Minibinder variants against a DEAD/DEAH box helicase

The binder covers a largely hydrophobic surface of helices and neighboring loops on a DEAD/DEAH box helicase from Enterobacterales. It is a 64-residue minibinder that lays two helices across this patch.

Target sequence: MQRNLLKSSTDKIRKCQEEAVEKFFKFKKKNIRDKACLINLPTGAGKTGVISLISHLSKERNILIICHRRAVKEQLYREVSSRFFRVTLNDPDIKLKNTFKNINNLNEEGIYISTFQKLSMLSPEDLDETQSFFDLIIIDEGHSEPSPVWREIVRQSDAIKVVITATPYRNDLFELNVDLDDYFIFTFKQAISDKIITEPNFIQVNSMEKMLQEVQLFLEKMKI

Starting binder sequence: GLSEEQKKQANETLDDFSARLLKMYLDAKGKIPDSDKDKRAELYKFFIKIEERMIRVHQEALNQ

All structures and binding effects here are computed rather than measured, so read each as a prediction. Every design edits the binder and is compared with the parent sequence, meaning the best design up to that point.

Binder Leu26, in the first helix, rests against target Leu180 and Tyr183. Does L26V make the binder bind better? No, it is predicted to bind worse. Valine finds no lasting contact and the binder settles in a different position, perhaps because the shorter side chain cannot reach this patch.

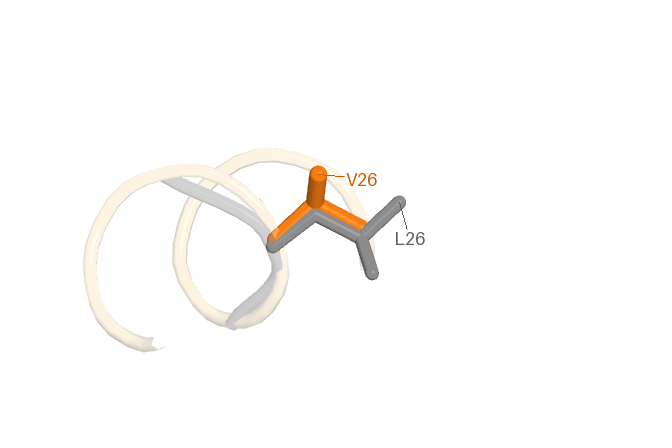
L26V, with the old binder overlaid on the new pose, the old side chain gray and the new one orange; target residues, blue in close-ups, are too distant to appear here. These views use one predicted model apiece and draw its polar contacts as dashes; the text counts only contacts that most of the models share.

Binder Arg53, in the second helix, touches target Met211 and forms a salt bridge with Glu214. Is it correct to say that R53L outperforms the parent sequence? No, predicted performance is on par. Leucine keeps the Met211 contact without the salt bridge, suggesting that the charge pair adds little.

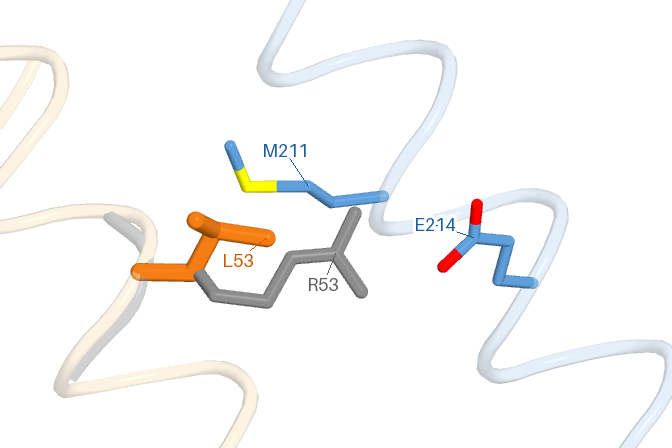
R53L beside target Met211 and Glu214.

Is L26F, which replaces the leucine lying against target Leu180 and Tyr183, an upgrade? No, it is a predicted downgrade. The binder moves, and phenylalanine has no stable partner on the target. The ring may be too bulky for the space that leucine fills.

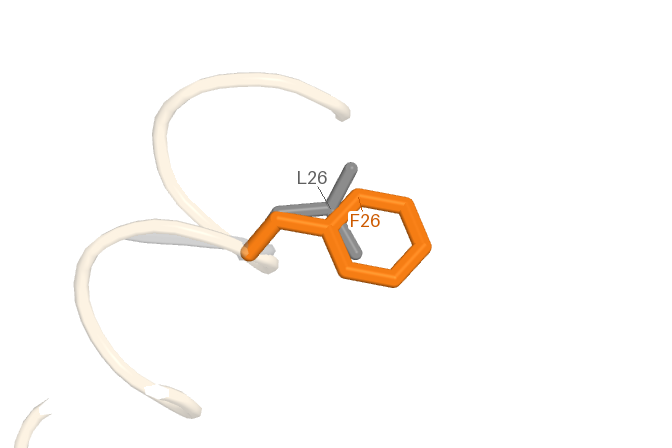
L26F, with the old binder overlaid on the new pose and no target residue near enough to draw.

Binder Thr13, in the first helix, hydrogen-bonds to target Asn201 and touches Gln204 and Val205. Does T13I improve binding? Yes, predicted binding goes up, and the edit is carried forward. Isoleucine gives up the hydrogen bond but touches the same residues, while binder Gln6 gains hydrogen bonds to target Thr198 and Asn201. A larger nonpolar side chain probably suits the surface around Val205.

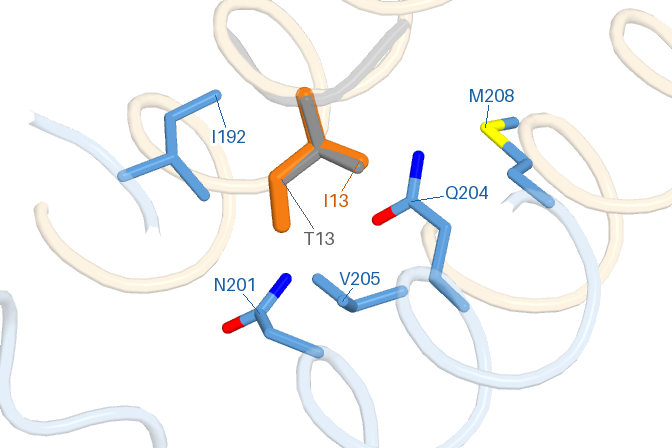
T13I among target Ile192, Asn201, Gln204, Val205 and Met208.

Binder Leu22, in the first helix, nestles among target Pro168, Leu173, Phe174 and Ile185. Does L22Y outperform the parent sequence? No, it is predicted to underperform. Tyrosine holds none of these contacts, likely because its large, polar-tipped ring fits this hydrophobic pocket poorly.

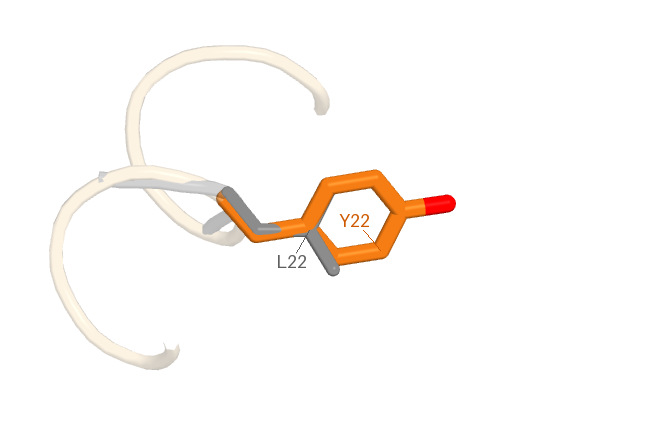
L22Y, with the old binder overlaid on the new pose and no target residue near enough to draw.

Binder Phe46, in the second helix, lies against target Glu214, Val215 and Phe218. Is F46Y an upgrade? No, it is a sideways move in the predictions. The ring still meets Val215 and Phe218 and adds a hydrogen bond to the Glu214 backbone, which may only repay the cost of taking the hydroxyl out of water.

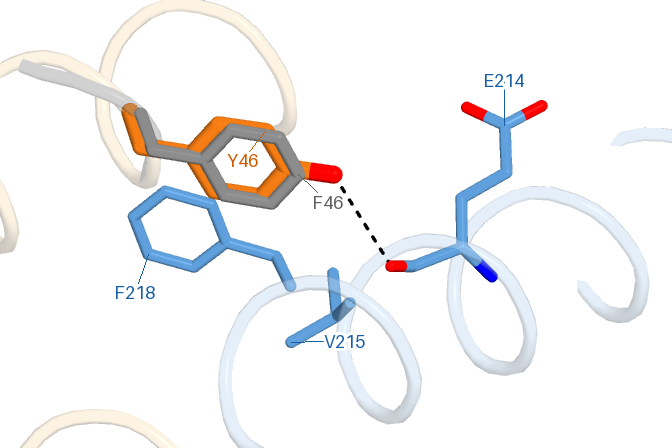
F46Y beside target Glu214, Val215 and Phe218.

Does L26I, which swaps the leucine touching target Leu180 and Tyr183 for its isomer, strengthen binding? No, predicted binding is far worse. Isoleucine touches the same residues, so the contacts do not explain the drop. Its branching next to the backbone may suit this helical position poorly.

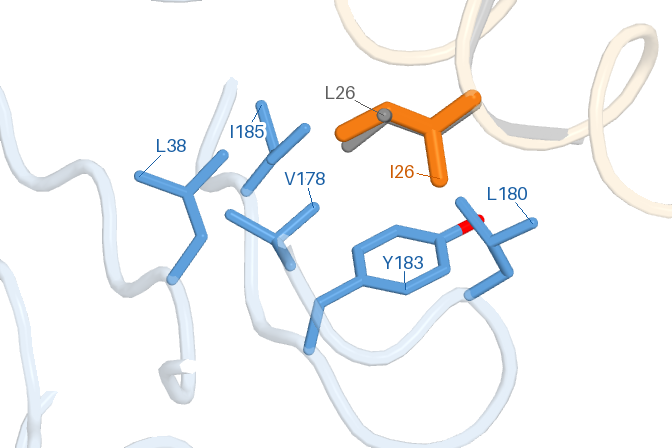
L26I among target Leu38, Val178, Leu180, Tyr183 and Ile185.

Binder Phe17, in the first helix, meets target Val205, Met208, Glu209 and Leu212. Is it fair to say that F17M outperforms the parent sequence? Yes, it is predicted to do so, and the edit is kept. Methionine retains these contacts except Leu212, and binder Ile13 now reaches target Ile192. A flexible side chain may let the helices settle together more comfortably.

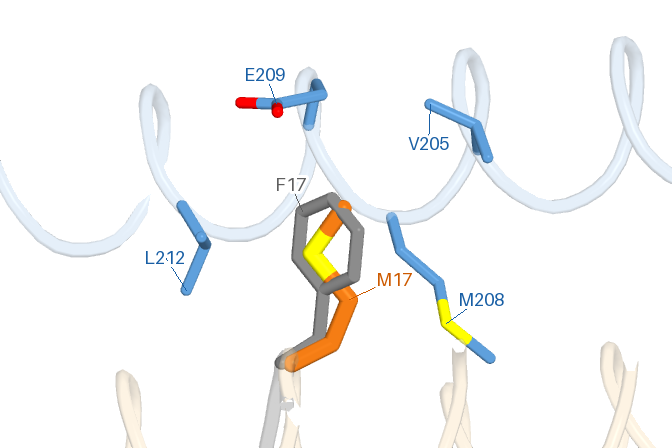
F17M against target Val205, Met208, Glu209 and Leu212.

Binder Glu51, in the second helix, sits against target Tyr169 and Phe174. Is E51L an upgrade? Yes, it is a predicted upgrade and joins the parent sequence. Leucine touches the same rings, probably offering them a better nonpolar partner without the cost of burying a charge.

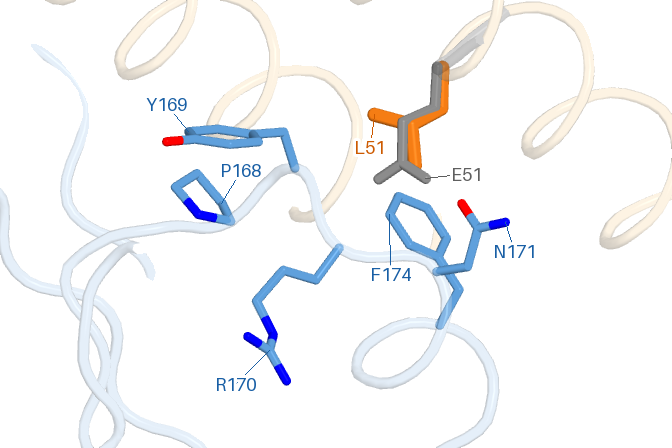
E51L near target Pro168, Tyr169, Arg170, Asn171 and Phe174.

Binder Leu51 now faces target Tyr169 and Phe174. Does L51Y make the binder bind better? No, it is predicted to bind far worse. Tyrosine keeps those neighbors, adds target Arg170 and Asn171, and hydrogen-bonds to the backbone of Tyr169 and Arg170. These added contacts do not account for the loss, though the bigger ring may crowd the loop.

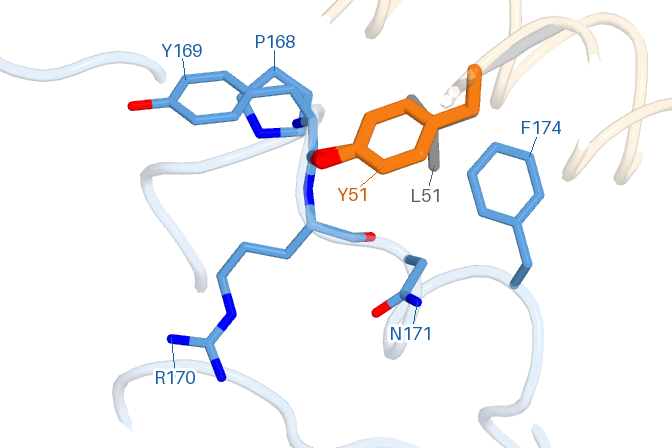
L51Y near target Pro168, Tyr169, Arg170, Asn171 and Phe174.

In the current parent sequence, Leu22 contacts target Pro168, Phe174 and Ile185. Is it correct to say that L22F performs better? No, it underperforms by a wide predicted margin. Phenylalanine also reaches target Leu38 and Leu173, but binder Ser18 loses Pro168 and binder Leu21 loses Phe174. As with tyrosine, a ring here seems too large to fit without disturbing its neighbors.

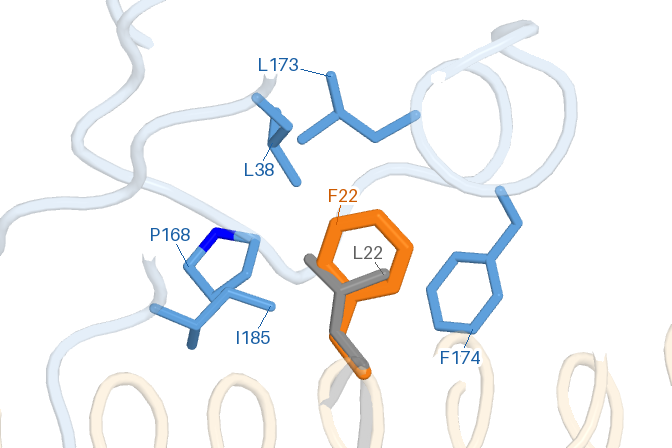
L22F among target Leu38, Pro168, Leu173, Phe174 and Ile185.

Binder Ala19, in the first helix, touches target Pro168. Is A19Y an upgrade? No, it is a large predicted downgrade. The binder is displaced, and tyrosine meets target His143 instead. The close approach to Pro168 probably leaves room for only a small side chain.

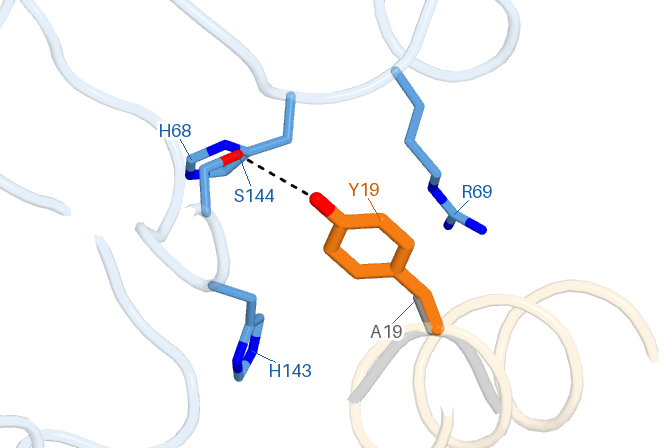
A19Y, with the old binder overlaid on the new pose, near target His68, Arg69, His143 and Ser144.

Binder Leu2, in the N-terminal loop, leans on target Pro200. Does L2I improve binding? No, predicted binding stays about the same. Isoleucine only grazes Pro200, suggesting that this peripheral contact matters little.

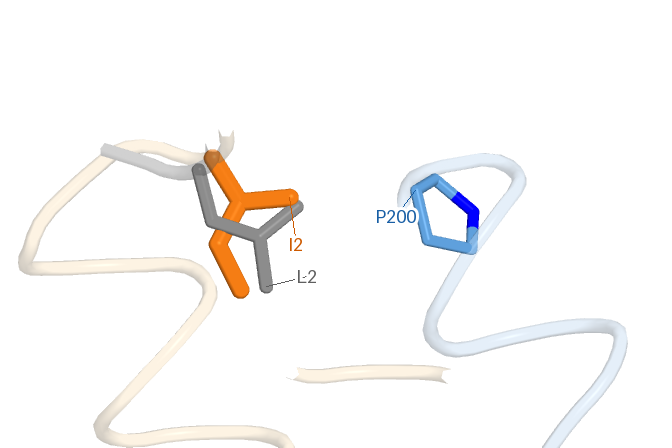
L2I beside target Pro200.

Binder Gln9, in the first helix, hydrogen-bonds to the backbone of target Ile196 and touches Ile197 and Asn201. Does Q9I outperform the parent sequence? No, it is predicted to underperform. Only the Asn201 contact remains. Isoleucine's side chain cannot form the hydrogen bond, which likely loosens the hold on this target loop.

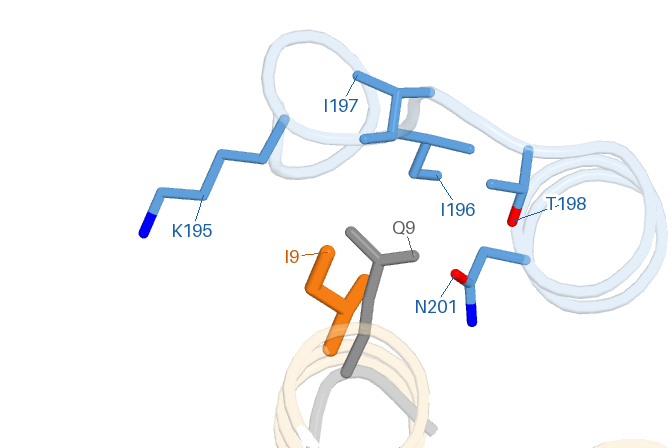
Q9I near target Lys195, Ile196, Ile197, Thr198 and Asn201.

Binder Tyr25, in the first helix, lies against target Phe174 and hydrogen-bonds to its backbone. Is Y25L an upgrade? No, the prediction is a steep downgrade. Leucine still touches Phe174 but lacks the hydrogen bond. Both ring and hydroxyl may matter, and this edit cannot separate them.

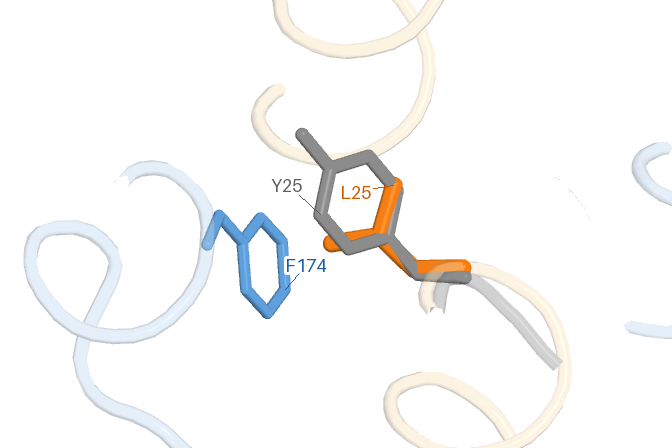
Y25L beside target Phe174.

Binder Tyr44, in the second helix, touches target Phe174 and Glu175 and hydrogen-bonds to the latter. Does Y44Q strengthen binding? No, computed binding is about the same. Glutamine keeps only the Phe174 contact, so the bond to Glu175 appears dispensable.

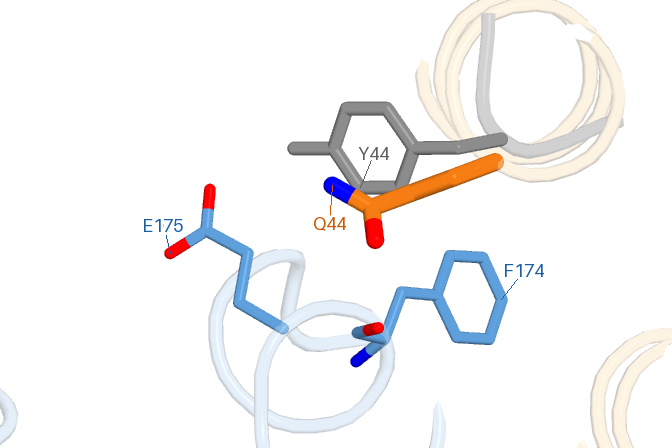
Y44Q beside target Phe174 and Glu175.

Binder Gln9 bonds to the target's Ile196 backbone and contacts Ile197 and Asn201. Is it fair to say that Q9Y outperforms the parent sequence? No, it is predicted to fall far short. Tyrosine merely brushes target Lys195 and Asn201, and binder Gln6 and Asp16 lose their hydrogen bonds to target Thr198 and Phe188, respectively. Added bulk may compound the loss of glutamine's own bond.

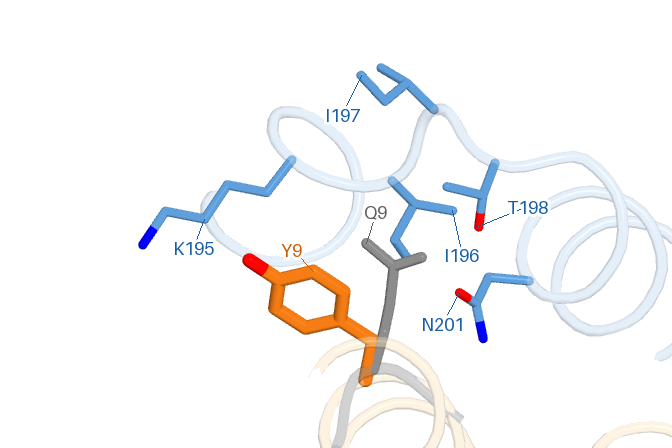
Q9Y near target Lys195, Ile196, Ile197, Thr198 and Asn201.

Binder Leu14, in the first helix, rests on target Tyr169. Is L14M an upgrade? No, it is a predicted sideways move. Methionine keeps Tyr169 and also reaches target Met208, so either nonpolar side chain seems adequate.

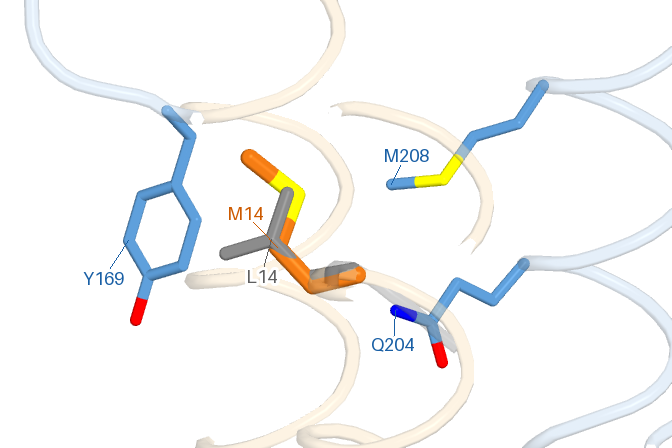
L14M near target Tyr169, Gln204 and Met208.

The best design of the series is T13I+F17M+E51L. It is predicted to bind far better than the start, and its interface is modeled with confidence.

Final binder sequence: GLSEEQKKQANEILDDMSARLLKMYLDAKGKIPDSDKDKRAELYKFFIKILERMIRVHQEALNQ

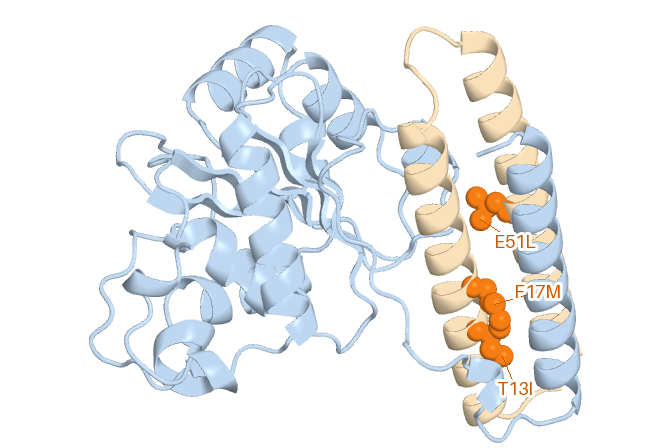
The whole final complex, with the target pale blue, the binder pale orange and the side chains of T13I+F17M+E51L as orange spheres.

For this target, the predictions favor nonpolar side chains of well-matched size. Binder Ile13 and Met17 suit the target helix bearing Val205 and Met208, and binder Leu51 suits target Tyr169 and Phe174. Leucine is also preferred over the alternatives tried at binder position 22, facing target Pro168, Phe174 and Ile185, and at position 26, facing target Leu180 and Tyr183. The polar side chains worth keeping are binder Gln9 and Tyr25, which hydrogen-bond to the target backbone at Ile196 and Phe174.

The predictions disfavor tyrosine at binder positions 9, 19, 22 and 51, phenylalanine at 22 and 26, valine or isoleucine at 26, and aliphatic replacements for Gln9 or Tyr25. Position 19 is probably best kept small. Binder positions 2, 14, 44, 46 and 53 tolerate the edits tried, with little change in predicted binding.